Engineer: The target is a bacterial DUF6876 domain-containing protein.

Target sequence: MEQKEQLTPTQILNSLHGFIGSEQFYRIYPNVIITEGVKFLCDQANCFWLIDCIYSYQTIKKVAVETFQVIDLTVDLANHTGLIVVTDGNEVELMRQELEFTDFPLSQIRLYYTDSTVLLPREY

Starting binder sequence: QSLEELKKQVFQLAKTLYKLAEDEEDLERIKFAVYNMIANSSLTKEEYKEFMKEIKELFEELEKKLQ

Structures and outcomes alike are computed here, not measured, so whether any of these designs really binds is unknown. The first mutant carries two mutations, Q9->H and K19->A, both in the binder's helix 1. How does it compare with the starting design?

Analyst: It is predicted to be beneficial, so both mutations carry forward and this mutant becomes the current lead. In the starting design, binder Q9 lies against target W49. H9 keeps that contact and adds an H-bond to target D52. An aromatic, polar side chain plausibly suits a spot where a tryptophan sits near an acid. Position 19 has no steady target contact before or after, so the contacts say nothing about its share. The model also loses the salt bridge between binder D26 and target K61, yet the pair still comes out ahead.

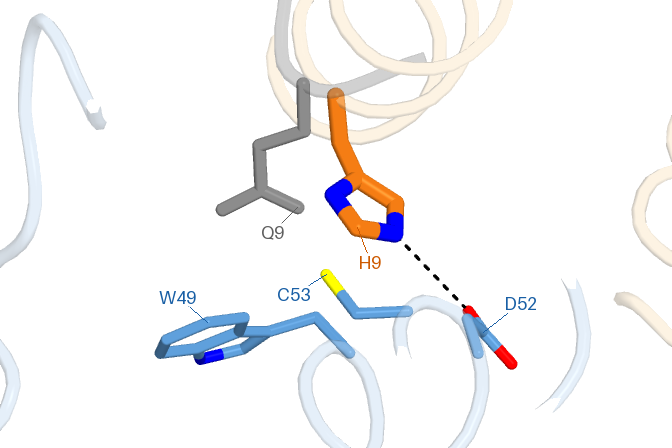
Close-up of Q9->H near target W49, D52 and C53, with the old side chain in gray, the new one in orange and the target's residues in blue. Each close-up shows one of several predicted models, with close polar atoms joined by dashes; the text goes by what most predictions agree on, which may be fewer bonds.

Engineer: Next come three mutations on that lead: Q12->H and L17->I in helix 1, and I30->L in helix 2.

Analyst: Together they are expected to reduce affinity by a large margin, and the current lead stays. H12 keeps the H-bond to the backbone of target E98 and gains one to Q97. I17 still touches target S56, Y57 and I60, as L17 does. The visible loss is at position 30, where I30 rests on target T59 and L30 has only slight contact. Binder R29 also loses its packing on target K61. The weaker contact at 30 may contribute, but this mutant can't separate the three mutations.

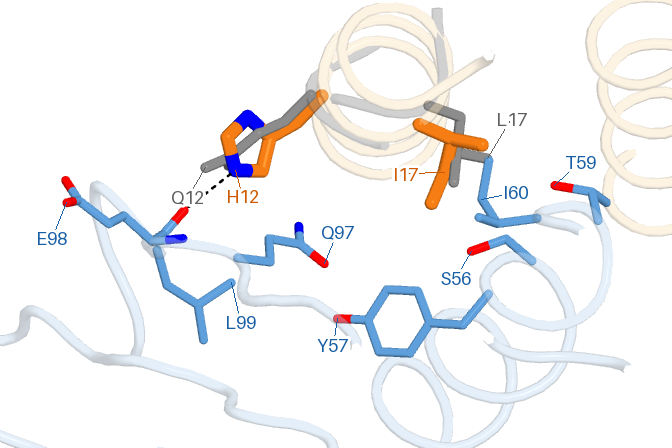
Close-up of L17->I and Q12->H, with target S56, Y57, T59, I60, Q97, E98 and L99 drawn.

Engineer: What about position 30 by itself, as I30->T?

Analyst: This mutant ranks far worse in the predictions, so I30 stays. The contacts alone would suggest otherwise: T30 forms an H-bond with target T59, binder E25 gains a salt bridge to target K61, and binder D26 picks up contacts with I60 and K61. What disappears is the hydrophobic side chain of I30 against T59, along with R29's packing on K61. A likely reading is that threonine, smaller and more polar, gives up greasy surface that the new polar contacts don't repay.

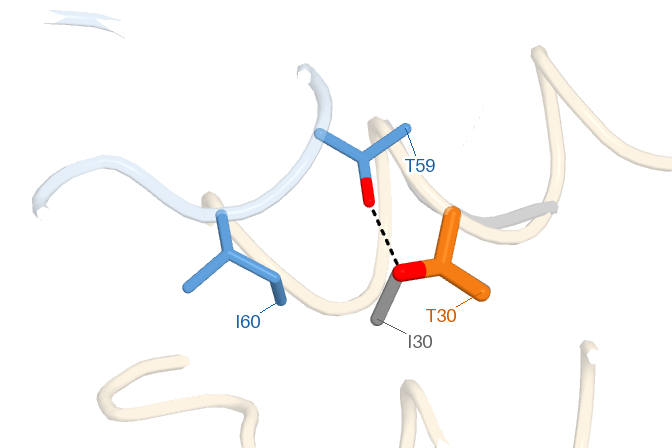
Close-up of I30->T beside target T59 and I60.

Engineer: Now N40->V, near the end of helix 2.

Analyst: It is predicted to be harmful, though not drastically, and the current lead is unchanged. N40 packs on target Y29 and makes an H-bond to the backbone of target I28. V40 keeps the Y29 contact but has no polar group in its side chain, so the H-bond goes. That loss is the simplest explanation, offered as an inference.

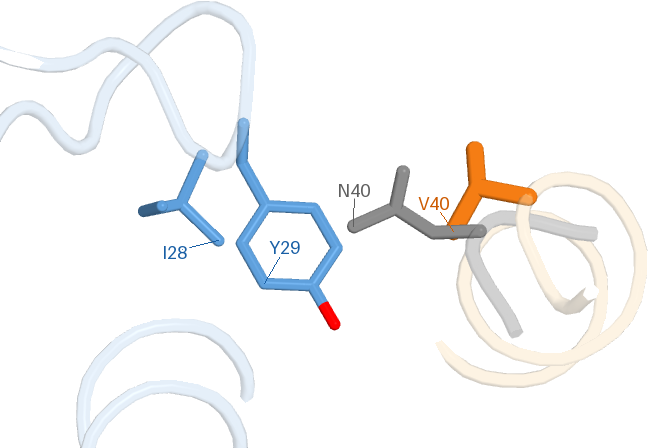
Close-up of N40->V with target I28 and Y29.

Engineer: The following mutant pairs L17->N in helix 1 with N40->Y in helix 2.

Analyst: The pair is predicted to be strongly deleterious and is dropped. L17 packs on target S56, Y57 and I60. N17 replaces that with H-bonds to the backbone of S56 and to T59. Y40 still reaches target Y29 but loses the H-bond to the backbone of I28, and binder M37 lets go of D52 and S56. Putting a polar side chain in a hydrophobic contact probably costs something, but the two mutations arrive together, so neither can be blamed alone.

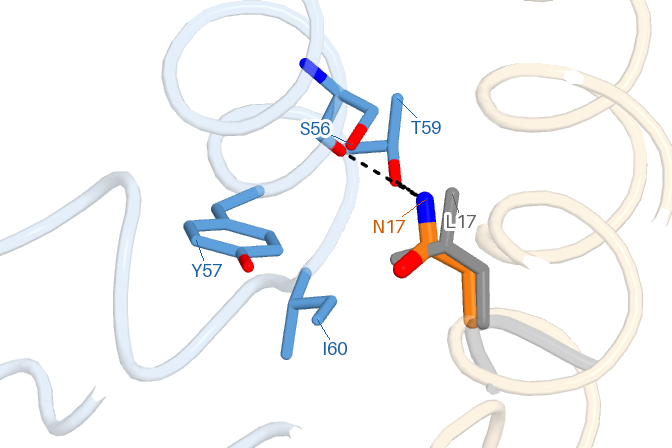
Close-up of L17->N with target S56, Y57, T59 and I60.

Engineer: M37->I, in the middle of helix 2?

Analyst: This one is expected to enhance affinity, and I37 joins the current lead. M37 packs on target Y29, D52, Y55 and S56; I37 holds the first three and releases S56. R29's packing on K61 and N40's H-bond to the backbone of I28 also vanish from the model. The contact list therefore shrinks while the ranking improves, and it doesn't explain the gain. What can be said is that a shorter hydrophobic side chain is accepted here. The result also weakens the case for N40's H-bond as something the design depends on.

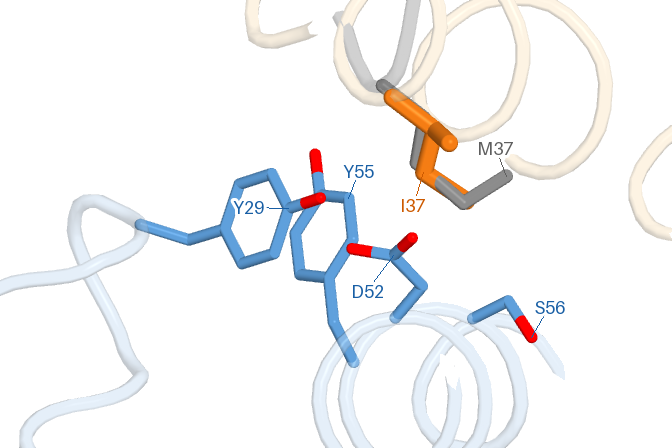
Close-up of M37->I with target Y29, D52, Y55 and S56.

Engineer: With I37 in place, three more mutations come together: Q1->M in the loop at the start of the chain, and Q12->N and L20->I in helix 1.

Analyst: The trio ranks better by prediction, and all three are kept in the new current lead. Q1 has only slight contact with target W49, while M1 packs against it, a sensible match between a hydrophobic side chain and an aromatic one. Q12 lies against target E100; N12 instead H-bonds to the backbone of E98. I20 keeps the contacts L20 has with I60 and M95. Elsewhere, H9's H-bond to D52 is present again and I30 now packs on I60. Which mutation matters most is unresolved.

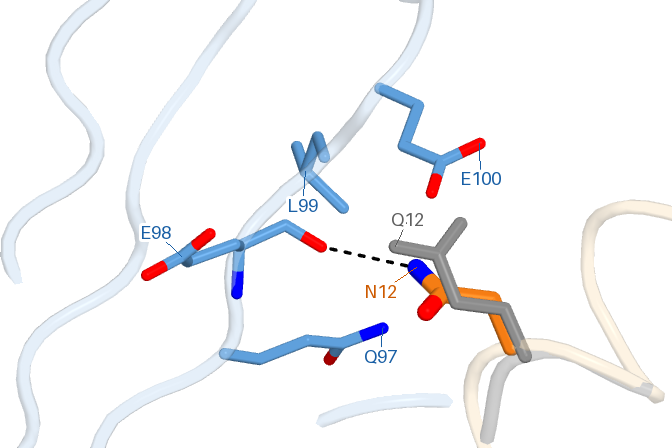
Close-up of Q12->N with target Q97, E98, L99 and E100.

Engineer: Then H9->N in helix 1, with R29->Y and N36->L in helix 2.

Analyst: Predicted affinity falls sharply, so none of them is adopted. H9 packs on W49 and H-bonds to D52; N9 loses both and H-bonds to the backbone of target F101. Y29 still packs on T59 but lacks R29's H-bond to the T59 backbone. L36 gives up N36's H-bond to target Y55, though it keeps packing there and adds Y29. Several polar contacts go at once, which may account for the drop, but the shares are unknown.

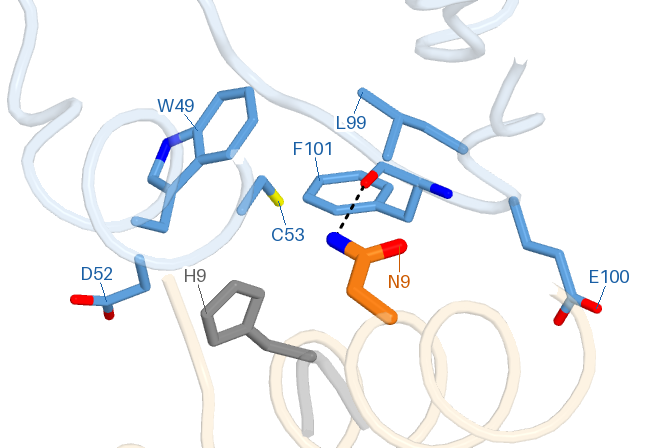
Close-up of H9->N with target W49, D52, C53, L99, E100 and F101.

Engineer: A33->L, alone, in helix 2?

Analyst: It is predicted to be deleterious, and A33 stays. The small A33 packs on target Y55. L33 keeps that and adds S56, and binder E25 gains a salt bridge to K61. At the other side of the interface, though, M1 and H9 both lose W49, and H9 loses its H-bond to D52. The extra bulk may shift how the binder sits, trading contacts at one end for contacts at the other.

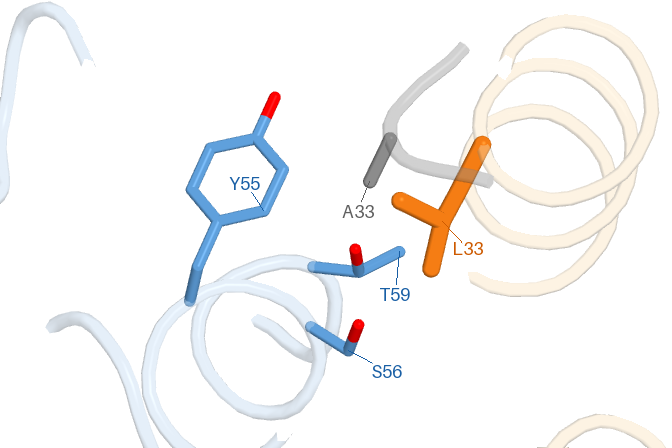
Close-up of A33->L with target Y55, S56 and T59.

Engineer: The next mutant enlarges two side chains: L17->F in helix 1 and A21->Y in the loop that follows.

Analyst: That combination ranks far worse in the predictions; the current lead holds. F17 touches the same target residues as L17: S56, Y57 and I60. A21 has slight contact with I60, and Y21 has none that lasts. Binder D26 loses its salt bridge with K61, while N12 gains an H-bond to Q97. These changes look modest beside the size of the drop, so the contacts explain it only in part.

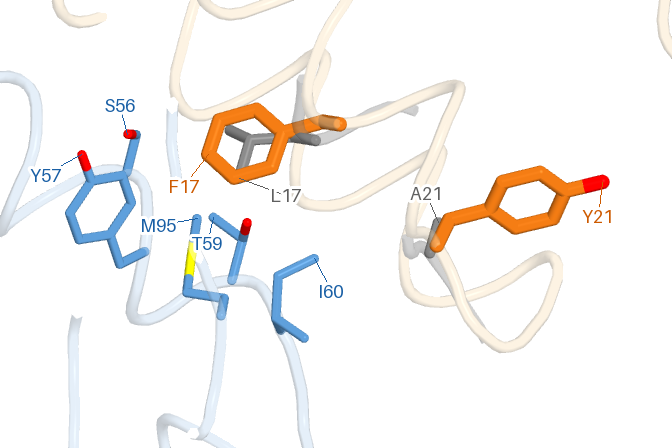
Close-up of L17->F and A21->Y with target S56, Y57, T59, I60 and M95.

Engineer: L13->A, in helix 1?

Analyst: This single mutation is expected to reduce affinity, so L13 is retained. L13 packs on target D52, C53 and S56; A13 has only faint contact with S56 and Q97. H9 also loses its H-bond to D52. N12 gains contacts with Q97, and L17 reaches M95, but the ranking still falls. The likely reason is size: alanine is too small to fill the space leucine occupies.

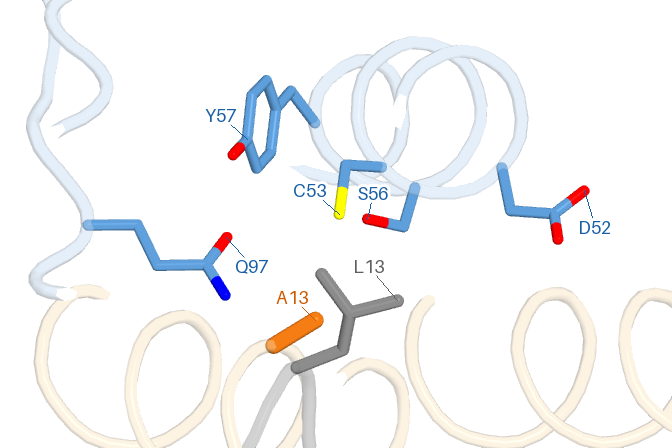
Close-up of L13->A with target D52, C53, S56, Y57 and Q97.

Engineer: H9->L together with L17->S, both in helix 1?

Analyst: The two are predicted to be very harmful and go no further. L9 still packs on W49 but cannot make H9's H-bond to D52. S17 keeps little more than a graze of I60, where L17 packs on S56, Y57 and I60. Binder E5 also ends up near target D103, two like charges. The lost hydrophobic surface at 17 is a plausible contributor, though the pair doesn't isolate it.

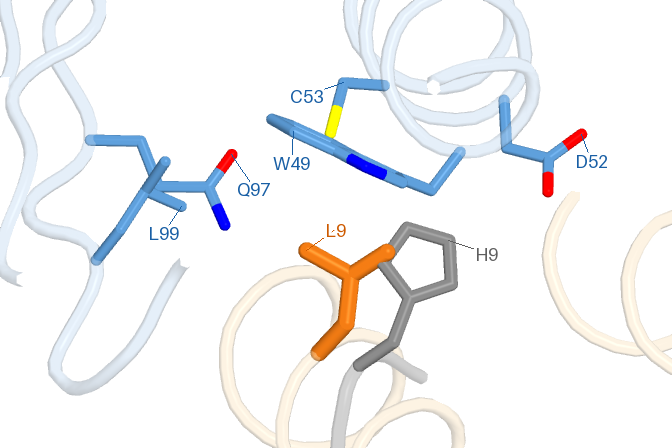
Close-up of H9->L with target W49, D52, C53, Q97 and L99.

Engineer: Another triple: L17->I in helix 1, D23->Q in the loop between the helices, and I30->L in helix 2.

Analyst: Expected affinity drops heavily, and the current lead remains. I17 keeps only I60 of L17's three contacts. Q23 carries no charge, so D23's salt bridge to K61 is gone, and D26's disappears as well. L30 swaps I30's packing on I60 for a slight touch of T59. Losing both acidic partners of a lysine is a reasonable suspect, but hydrophobic contact falls too.

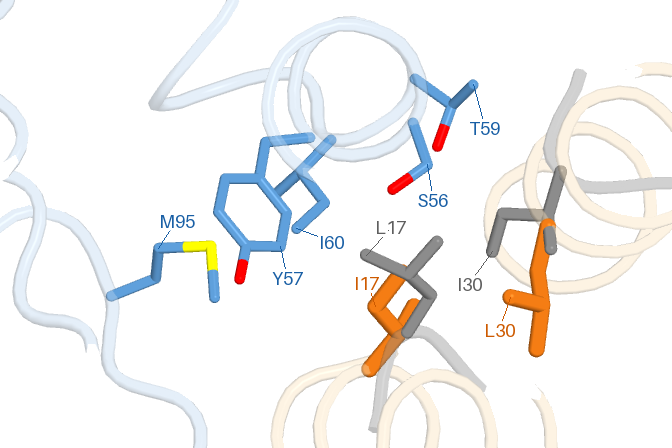
Close-up of L17->I and I30->L with target S56, Y57, T59, I60 and M95.

Engineer: And L13->I?

Analyst: It is predicted to be neutral, so L13 stays by default. I13 holds D52 and C53 and loses S56, while L17 gains M95. The two side chains are equally hydrophobic in character and alike in size, which fits a result of no change.

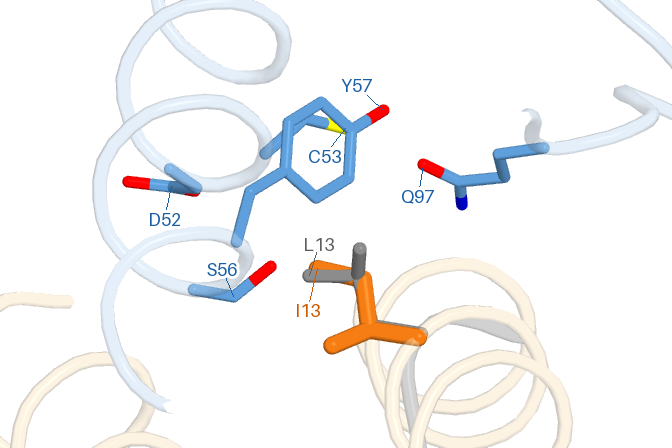
Close-up of L13->I with target D52, C53, S56, Y57 and Q97.

Engineer: H9->Q in helix 1 with D26->E in helix 2?

Analyst: The pair looks harmless in the predictions, neither raising nor lowering the ranking, and isn't carried forward. Q9 packs on W49 without the H-bond to D52. E26 trades D26's salt bridge for packing on K61 and an H-bond to its backbone, while neighbouring E25 takes up a salt bridge with K61. Negative charge stays near the lysine, which may be why little changes.

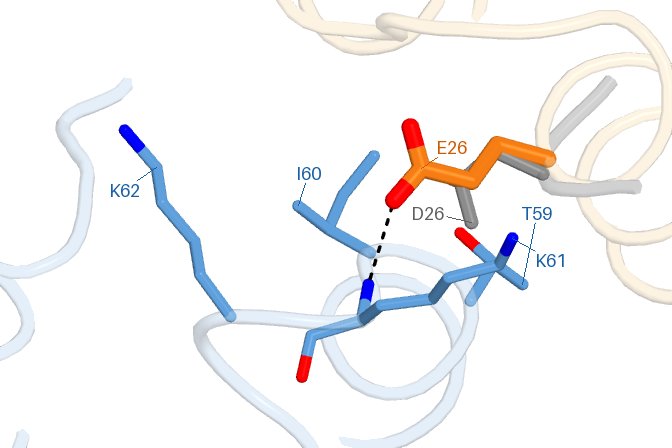
Close-up of D26->E with target T59, I60, K61 and K62.

Engineer: Last pair: N12->Y in helix 1 and A33->W in helix 2.

Analyst: Together they rank far worse by prediction, and the current lead stands. Y12 loses N12's H-bond to the E98 backbone and has only slight contact with Q97, L99 and E100. W33 adds S56 and T59 to the Y55 contact, yet M1 loses W49, H9 loses D52 and N36 loses Y55. As with A33->L, added bulk at 33 coincides with losses elsewhere, though here N12->Y is also in play.

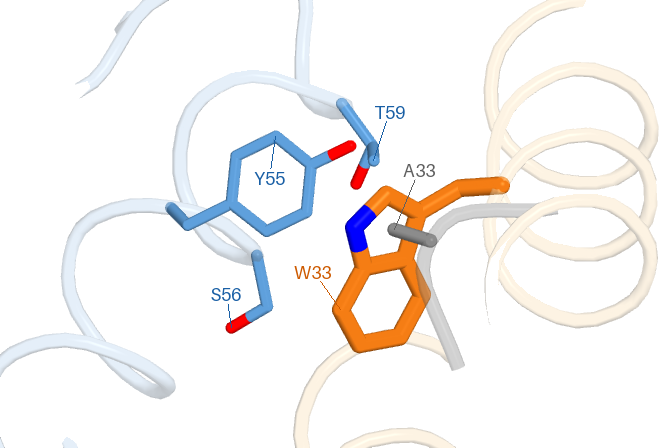
Close-up of A33->W with target Y55, S56 and T59.

Engineer: So which design finishes as the overall best?

Analyst: The one carrying Q1->M, Q9->H, Q12->N, K19->A, L20->I and M37->I. It is predicted to rank far better than the starting design.

Final binder sequence: MSLEELKKHVFNLAKTLYAIAEDEEDLERIKFAVYNIIANSSLTKEEYKEFMKEIKELFEELEKKLQ

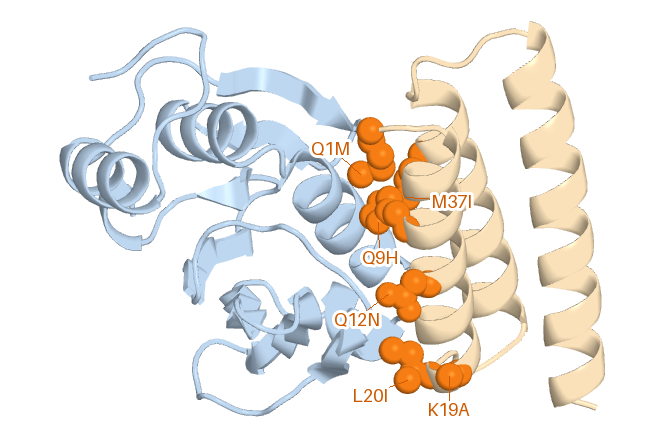
The whole final complex, with the target in pale blue, the binder in pale orange and the side chains that differ from the start as orange spheres.

Engineer: What does this target want from a binder?

Analyst: The predictions favor a hydrophobic core flanked by polar and charged contacts. In helix 1, position 13 needs a mid-sized hydrophobic side chain: leucine and isoleucine rank alike, and alanine ranks worse. Leucine is the safe choice at 17, against target S56, Y57 and I60; every mutant that replaces it ranks far worse, though always with another mutation present. Position 20 accepts isoleucine against I60 and M95.

In helix 2, keep isoleucine at 30, since threonine alone is strongly unfavorable, and prefer isoleucine to methionine at 37. Keep 33 small: leucine alone ranks worse. At 40, avoid valine, although the reason is less certain than the ranking.

Around target W49, M1 and H9 appear in the best design, but H9 isn't shown to be essential, because glutamine there is neutral alongside D26->E. N12 belongs to a favorable trio, and its own share is unknown. Near K61, the predictions favor acidic side chains at 23 and 26, with glutamate apparently tolerated at 26. R29 and N36 offer H-bonds to the T59 backbone and to Y55, and the one mutant that removes them, along with H9, ranks far worse.

The broader caution is that a new H-bond or a longer contact list doesn't guarantee a better prediction: I30->T gains contacts and falls, while M37->I loses some and rises.